# Working through a minibinder for a DUF5681 domain-containing protein

The target is a DUF5681 domain-containing protein from Gammaproteobacteria.

Target sequence: MDPRIARAKTPQECESLAKNASDRNEPQLAKAAKKRAVELRALEHGAASDAEREALEAIYAVEEIATQRNGRKTKASRTWQSIARYGILETVERVVGRVKATDGYNELVASGLDEFTFETVVIRHPDLFKPETVERAKERIGARRT

Starting minibinder: SRLGVTPDDLRRLVAGEDEEEGRDILPRLMVALRRNAPGVLAVLRRAGVSTAEALEAGEEVLESPDVASVDFAPPDDDMTAVEIFEAQIAALD

Co-folded model of the target and the binder:
């Protein structure tokens, strides 16, 4: 990890670094700083399982893409409402179990951030989800790669 | 161990001085509410912020014009933040 990113302690510091890196035409540093901001935002939620932390990272990753597109802070409001209603893991279950991929999934894949999808969380932690949900995640990811 | 929101976070949310800051706080409040509603009530008390004030402020920052959908879920008629919080409190009975 770049020492400049390692020294950043808050998501805001990482976002400032990413902006400065972009202004200086250092796109790899900007990308790495944005990924770190996503990680730190998930950690700010406090103690969580690896699966829950990874799910939060997926949400913050898609929000970062939307924020850049819109030019202003953009939240996955319905996802956060679902988490308040059902919890993180049940929200992942419900989203991945859908017949069609969500807009969030499609946006992450289109941006080359498919490792930050709920489908990836399900595949990494199959014991936490229904077997049919795990199979749906594998099919969705596998269809993209064939 | 940690709840994910502090008394200062809730004071800043209710102050409404920066909508972008409120957008950063609200996700942590929504997760914390699901995990530990009694804990959230305790933080509100320490902040000197009423439940109604926090939820009203949160509702204002959740609903912004969104030119492009980014959500993992389609639009539907889900419960508002107020309704979700009230249901969580009722479940403690």
């Amino acid at each position: 990890m770049d020492p400049r990113i390692a020294r950043a302690k808050t998501p805001q510091e990482c976002e400032s670094l990413a902006k400065n890196a972009s202004d200086r035409n250092e796109p790899q540093l900007a990308k790495a700083a944005k990924k770190r901001a996503v990680e730190l935002r998930a950690l700010e939620h406090g103690a969580a399982s690896d699966a829950e932390r990874e799910a939060l990272e997926a949400i913050y990753a898609v929000e970062e893409i939307a924020t850049q597109r819109n030019g202003r802070k953009t939240k996955a409001s319905r996802t956060w409402q679902s988490i308040a209603r059902y919890g993180i893991l049940e929200t992942v279950e419900r989203v991945v179990g859908r017949v069609k991929a969500t807009d969030g999934y499609n946006e992450l894949v289109a941006s080359g951030l498919d490792e930050f999808t709920f489908e990836t969380v399900v595949i990494r932690h199959p014991d936490l989800f229904k077997p049919e949900t795990v199979e749906r995640a594998k099919e969705r990811i596998g269809a993209r790669r064939t | 161990s940690r709840l994910g929101v502090t008394p200062d976070d809730l004071r800043r949310l209710v102050a409404g001085e920066d909508e972008e800051e409120g957008r950063d706080i609200l996700p942590r409040l929504m997760v914390a509410l699901r995990r530990n509603a009694p804990g959230v009530l305790a933080v509100l008390r320490r902040a000197g912020v009423s439940t109604a004030e926090a939820l009203e402020a949160g509702e204002e920052v959740l609903e912004s014009p969104d030119v492009a959908s980014v959500d993992f879920a389609p639009p539907d008629d889900d419960m508002t933040a107020v309704e979700i919080f009230e249901a969580q409190i009722a479940a403690l009975d």

All structures and binding outcomes here are computed by models; none has been measured.

## Helix 2 and the residues that flank it

Round 1. The starting design is the first running best. Its Glu20, on helix 2, packs against the target's Lys73, and its Leu62, on helix 4, packs against the target's Ser77. The mutations are Glu20Leu and Leu62Tyr. Claim: the double variant and the running best bind the target about equally. True or false?

Prediction: False; the variant binds much worse, so the starting design stays. The model finds no bound arrangement it trusts, leaving no new contacts to read. One possible reason is that Leu20 gives up a negative charge beside Lys73, but the pair was not separated.

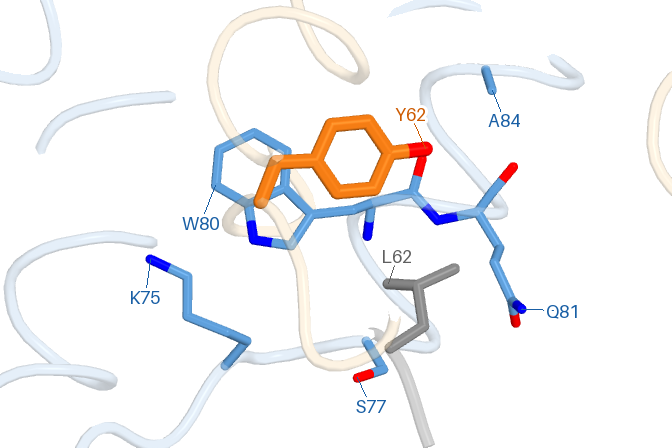
Close-up of Leu62Tyr laid onto the earlier design's pose, with the old side chain gray, the new one orange and the target's Lys75, Ser77, Trp80, Gln81 and Ala84 blue. Only one of the repeated predictions is pictured each time, with dashes for its possible hydrogen bonds; the text follows the consensus of the predictions, so the two can differ.

Round 2. Binder Pro27, on helix 2, packs on the target's Trp80. Phe72, in the loop before helix 5, sits among target residues including Ala58, Ile59, Val62, Val95 and Leu108, and its backbone hydrogen-bonds to Thr79. Neighboring Ala73 only grazes Arg78 and Thr79. The mutations are Pro27Arg, Phe72Trp and Ala73Gln. Are they expected to be affinity-enhancing or affinity-reducing?

Prediction: Expected to be strongly reducing; the running best is unchanged. Again no reliable pose emerges. Trp is larger than Phe and may not fit the same nonpolar surroundings, though any of the three mutations could be responsible.

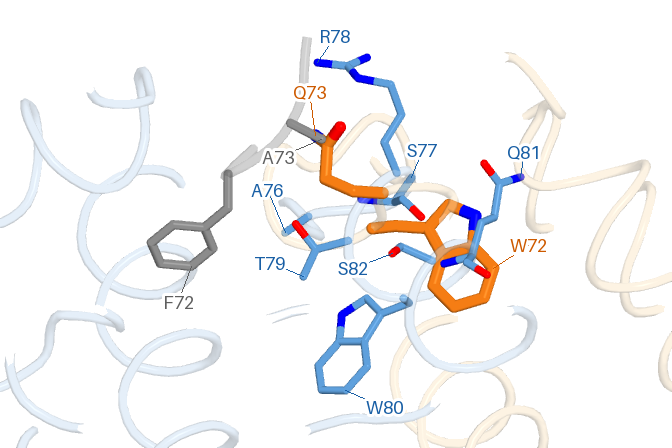
Close-up of Phe72Trp and Ala73Gln laid onto the earlier design's pose, with the target's Ala76, Ser77, Arg78, Thr79, Trp80, Gln81 and Ser82.

Round 3. Glu20 is tried again, this time alongside Arg34, farther along helix 2. Arg34 packs on the target's Ala84, Arg85, Tyr86 and Gly87, and its side chain hydrogen-bonds to the backbone of Arg85. The mutations are Glu20Gly and Arg34Glu. Sorry for my English, but I want to ask: after these mutations, is the binding to the target going down?

Prediction: Yes, it goes down, and by a lot; neither mutation is kept. The model cannot place the variant with confidence. Glu34 is shorter than Arg and opposite in charge, so it may not replace the lost contacts, but Glu20Gly could also contribute.

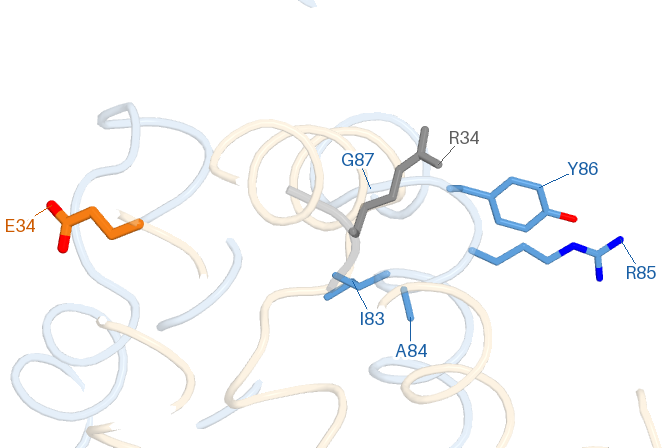
Close-up of Arg34Glu laid onto the earlier design's pose, with the target's Ile83, Ala84, Arg85, Tyr86 and Gly87.

Round 4. Binder Asp24 forms salt bridges with the target's Arg41 and Lys73. Val31, also on helix 2, packs on His45 and Trp80, while Met79, in the loop before helix 5, packs on Arg85. The mutations are Asp24Leu, Val31Glu and Met79Leu. Would this variant outcompete the running best for the target?

Prediction: No, plausibly it would lose by a wide margin, and the starting design remains in place. No dependable interface is modelled. Leu24 cannot form Asp24's salt bridges, which is a likely contributor, though the trio does not isolate it.

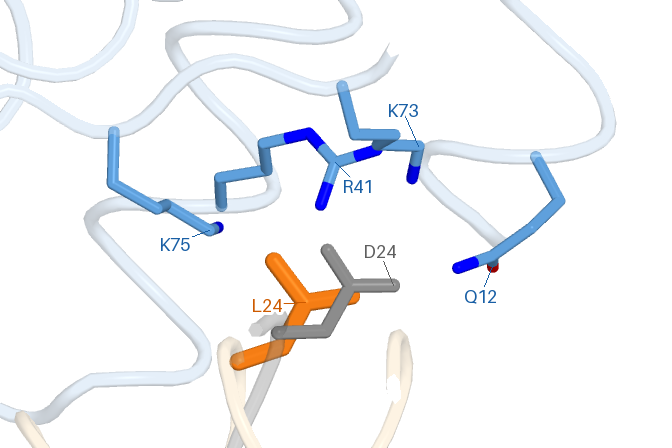
Close-up of Asp24Leu with the target's Gln12, Arg41, Lys73 and Lys75.

## The loop between helices 4 and 5

Round 5. Pro65 lies in the loop after helix 4 and makes only slight contact with the target's Arg72. The mutation is Pro65Val. What is its effect on binding to the target?

Prediction: Negative, and strongly so; Pro65 stays. The variant has no trustworthy pose, and the slight contact of the old residue does not explain so large a predicted loss.

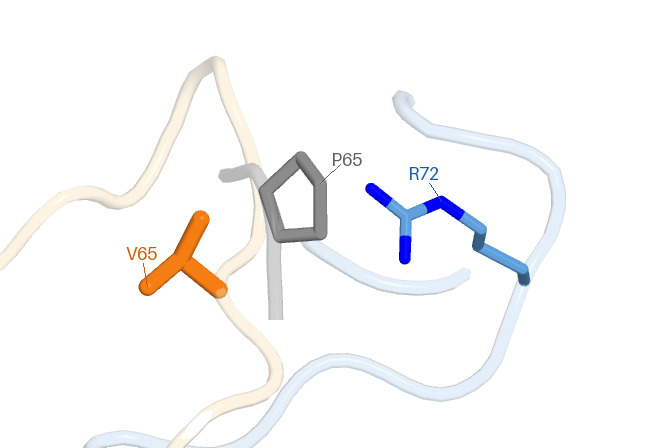
Close-up of Pro65Val laid onto the earlier design's pose, with the target's Arg72.

Round 6. Asp71, in the same loop, has a salt bridge to the target's Arg78 and hydrogen bonds involving Ser77, Arg78 and Thr79. It also packs on Ala76 and pairs backbone to backbone with Gly104. The mutation is Asp71Val. Claim: the variant and the running best bind the target about equally. True or false?

Prediction: False; the variant binds much worse, and Asp71 is retained. The model reaches no confident arrangement. Val has neither the charge nor the polarity to replace Asp71's side-chain contacts, which probably matters here.

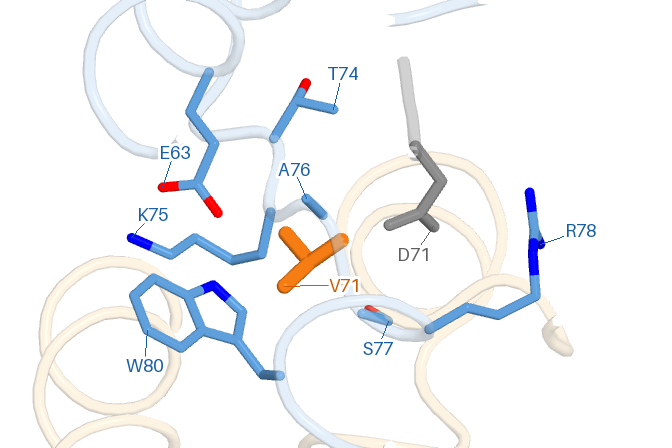
Close-up of Asp71Val laid onto the earlier design's pose, with the target's Glu63, Thr74, Lys75, Ala76, Ser77, Arg78 and Trp80.

Round 7. Ser69 lightly touches the target's Arg78, and Pro74 packs on the target's Arg98. The mutations are Ser69Val and Pro74Asp. Are they expected to be affinity-enhancing or affinity-reducing?

Prediction: Expected to be enhancing, by a plain margin. Both mutations are carried forward in a new running best. Val69 now lightly meets Thr74 and Lys75, while Asp74 still packs on Arg98. A negative charge beside that Arg is a plausible benefit, but the two mutations were not tested apart.

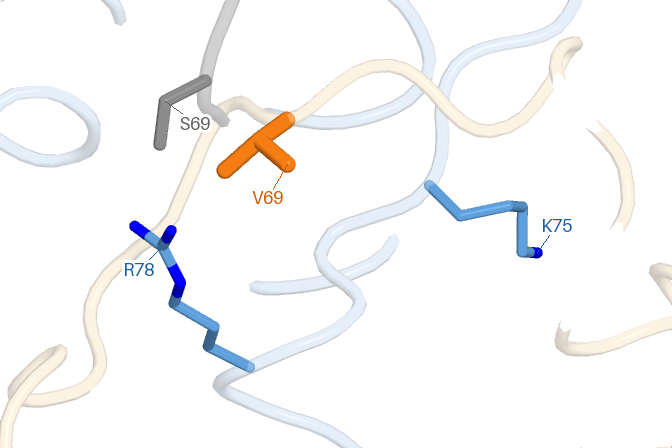
Close-up of Ser69Val, the old binder laid onto the new pose, with the target's Lys75 and Arg78.

Round 8. Asp66 sits near the target's Arg72 and Lys73, with little direct contact. The mutation is Asp66Tyr. Sorry for my English, but I want to ask: after this mutation, is the binding to the target going down?

Prediction: Yes, it goes down sharply, so the round 7 design continues. No bound pose is credible enough to interpret. Tyr removes a negative charge near two positive residues and adds bulk; either change may hurt.

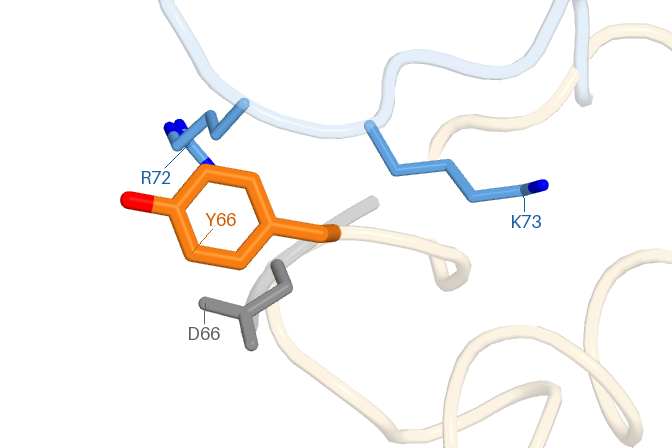
Close-up of Asp66Tyr laid onto the earlier design's pose, with the target's Arg72 and Lys73.

## Helix 5 and the N-terminal loop

Round 9. Ala81, on helix 5, lies close to the target's Gln81 but barely meets it. The mutation is Ala81Phe. Would the variant outcompete the running best for the target?

Prediction: Plausibly not; they look evenly matched, and Ala81 is kept. The backbone of residue 81 gains a hydrogen bond to the target's Gln81, while the backbone of binder Met79 loses one to the same residue. This apparent exchange may account for the level result.

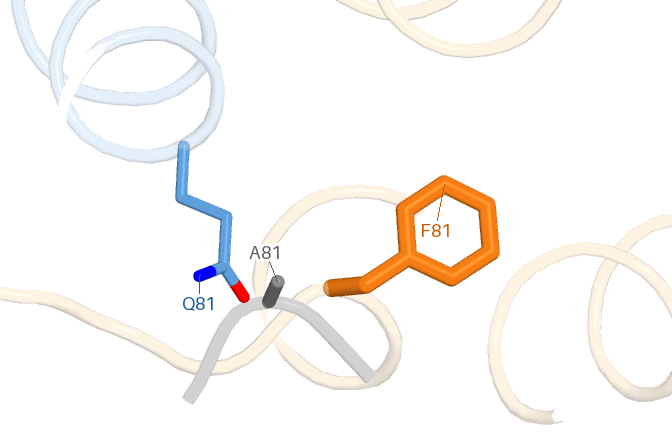
Close-up of Ala81Phe with the target's Gln81.

Round 10. Gly4, in the binder's N-terminal loop, brushes the target's Glu44, His45 and Gly46. The mutation is Gly4Ser. What is its effect on binding to the target?

Prediction: Negative, by a large margin; Gly4 stays. Ser4 packs on His45, and binder Arg35 gains a hydrogen bond to the backbone of Gly46, but Met79 loses its backbone hydrogen bond to Gln81. These mixed changes do not explain the size of the drop.

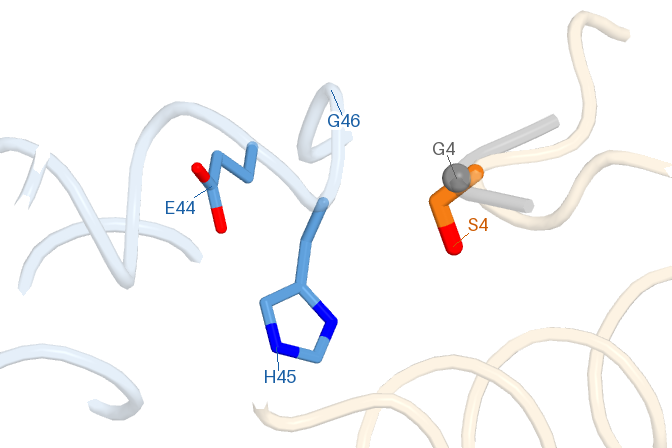
Close-up of Gly4Ser with the target's Glu44, His45 and Gly46.

## The loop before helix 5, revisited

Round 11. Val70 packs on the target's Val62 and Ala66. The mutation is Val70Asn. Claim: the variant and the running best bind the target about equally. True or false?

Prediction: False; the variant binds plainly worse, and Val70 remains. Asn70 turns up against the target's Asp103 instead, while Val69 moves onto Ala66. Contacts made by Val31, Arg34 and Asp71 are also lost. A polar side chain probably suits the nonpolar Val62 and Ala66 surface less well.

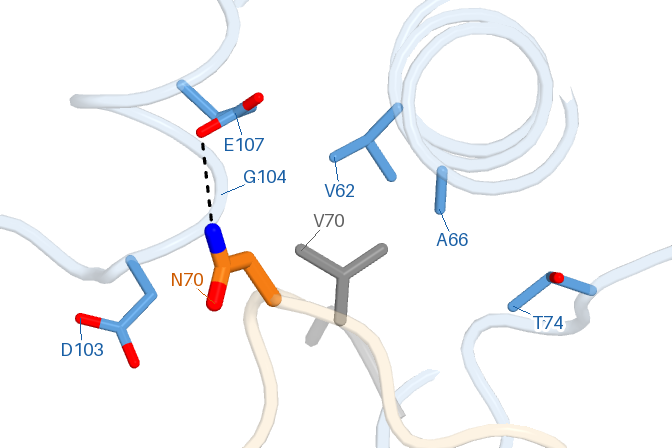
Close-up of Val70Asn with the target's Val62, Ala66, Thr74, Asp103, Gly104 and Glu107.

Round 12. In the running best, Ala73 packs on the target's Arg78 and Thr79, and its backbone hydrogen-bonds to Thr79. The mutation is Ala73Asp. Is it expected to be affinity-enhancing or affinity-reducing?

Prediction: Expected to be enhancing, by a plain margin; Asp73 joins Val69 and Asp74 in the running best. The old contacts give way to a light touch on Arg98. Nearby, Phe72 gains packing on Ser82 but loses Val62 and its backbone hydrogen bond to Thr79. Negative charge near Arg98 may help, though the mixed contacts leave this uncertain.

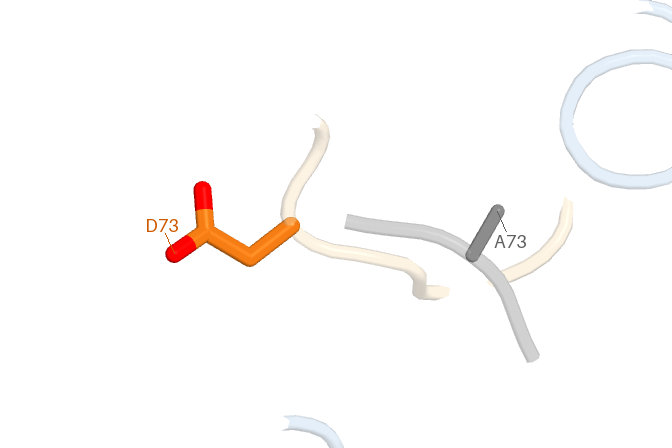
Close-up of Ala73Asp, the old binder laid onto the new pose, with no target residue close enough to be drawn.

Round 13. Pro75 now just touches the target's Arg98. The mutation is Pro75Gly. Sorry for my English, but I want to ask: after this mutation, is the binding to the target going down?

Prediction: No, it stays level, and Pro75 is kept. Gly75 has no lasting contact with the target. Since the old contact was already slight, losing it probably costs little.

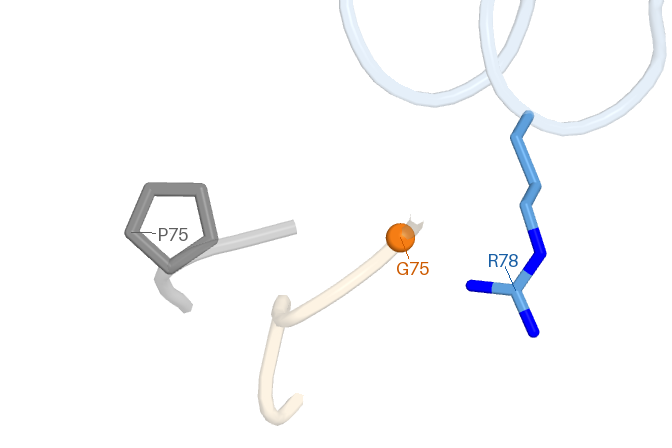
Close-up of Pro75Gly, the old binder laid onto the new pose, with the target's Arg78.

Round 14. Pro65Val returns, now in the improved background, where Pro65 has no lasting contact with the target. Would the variant outcompete the running best for the target?

Prediction: No, plausibly it would lose heavily, and Pro65 stays. Val65 grazes the target's Ser77. Binder Arg35 gains a salt bridge with Glu52 but loses its hydrogen bond to the backbone of His45. As in round 5, the contacts do not account for the large loss.

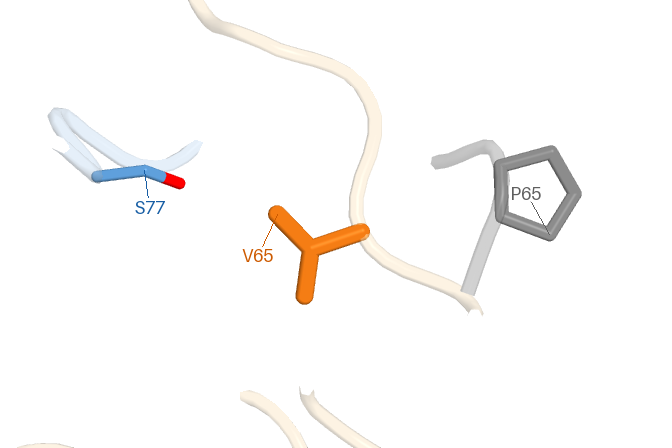
Close-up of Pro65Val, the old binder laid onto the new pose, with the target's Ser77.

## Helix 2, revisited

Round 15. Arg34 now hydrogen-bonds through its side chain to the backbone of the target's Arg85 and Tyr86, and packs on Tyr86 and Gly87. The mutation is Arg34Gln. What is its effect on binding to the target?

Prediction: Negative, by a plain margin; Arg34 is retained. Gln34 packs on Ala84 and Gly87 but lacks those hydrogen bonds. Its shorter, uncharged side chain is a likely reason, even though binder Met30 gains packing on Trp80 and Gln81.

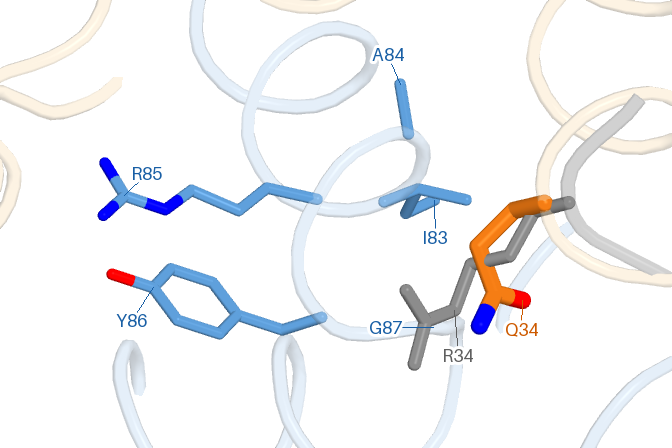
Close-up of Arg34Gln with the target's Ile83, Ala84, Arg85, Tyr86 and Gly87.

Round 16. Glu17, just before helix 2, has no lasting target contact. Arg23 packs on the target's Lys75, and Val31 packs on His45 and Trp80. The mutations are Glu17Asp, Arg23Lys and Val31Ile. Claim: the triple variant and the running best bind the target about equally. True or false?

Prediction: False; the variant binds plainly better, and all three mutations are carried forward. Asp17 still makes no lasting contact, and Lys23 still packs on Lys75. Ile31 keeps Trp80 and exchanges His45 for Ile83, while Arg35 regains its salt bridge with Glu52. Ile's larger nonpolar side chain may help, but the trio hides each mutation's share.

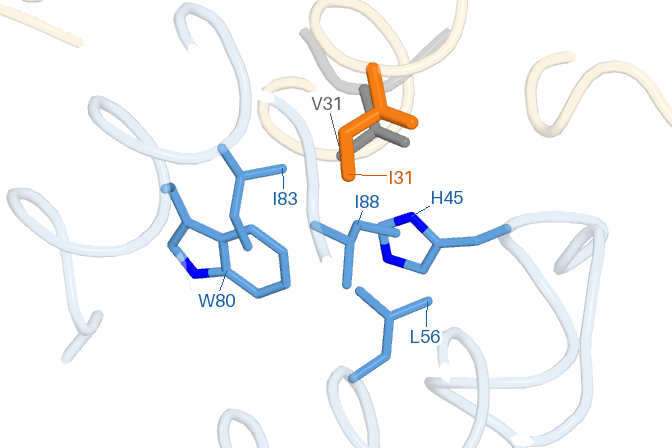
Close-up of Val31Ile with the target's His45, Leu56, Trp80, Ile83 and Ile88.

## The finished interface and its lessons

The round 16 design is the overall best, predicted to bind far better than the starting design. It carries Glu17Asp, Arg23Lys, Val31Ile, Ser69Val, Ala73Asp and Pro74Asp.

Final minibinder: SRLGVTPDDLRRLVAGDDEEEGKDILPRLMIALRRNAPGVLAVLRRAGVSTAEALEAGEEVLESPDVAVVDFDDPDDDMTAVEIFEAQIAALD

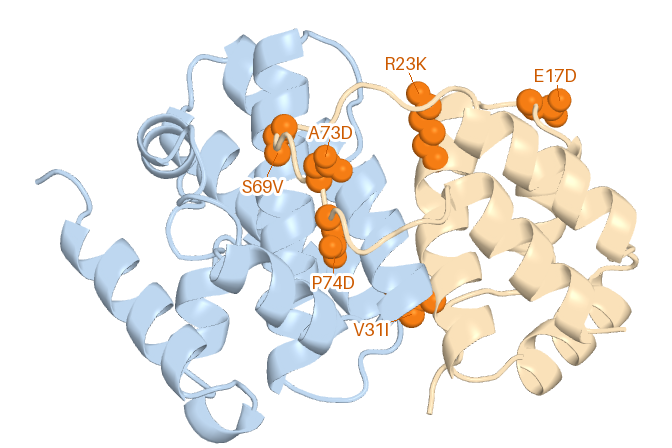
The whole final complex, with the target pale blue, the binder pale orange and the side chains that differ from the start shown as orange spheres.

The predictions favor a helix 2 that matches charge with charge and keeps a nonpolar center. Asp24 is modelled in salt bridges with the target's Arg41, Lys73 and Lys75, Arg28 with Glu44, and Arg35 with Glu52. Acidic Glu20 also lies by Lys73. Losing the acid at 20 or 24 coincided with large predicted losses, though always alongside other mutations. Position 31 appears to want a nonpolar side chain against Trp80: Ile came with a gain and Glu with a loss, each in a group. Position 34 has the clearer case for Arg, since Gln alone is predicted to be worse.

In the loop before helix 5, the predictions favor acids facing the target's basic residues. Asp73 helps on its own, and Asp74 ends in modelled salt bridges with Arg94 and Arg98, though it arrived with Val69. Asp66 and Asp71 are best left acidic, judging by Tyr and Val, respectively. Val70 should stay nonpolar, and Phe72 is a sensible aromatic to keep, although Trp was tried only in a group.

Pro65 and Gly4 are also worth preserving: their replacements are predicted to cost much, for reasons the contacts leave open. Positions 75 and 81 look more tolerant, as Gly and Phe there change little. Overall, the predictions advise against removing acids beside the target's Arg and Lys residues, shortening Arg34, or placing polar groups on the nonpolar surface.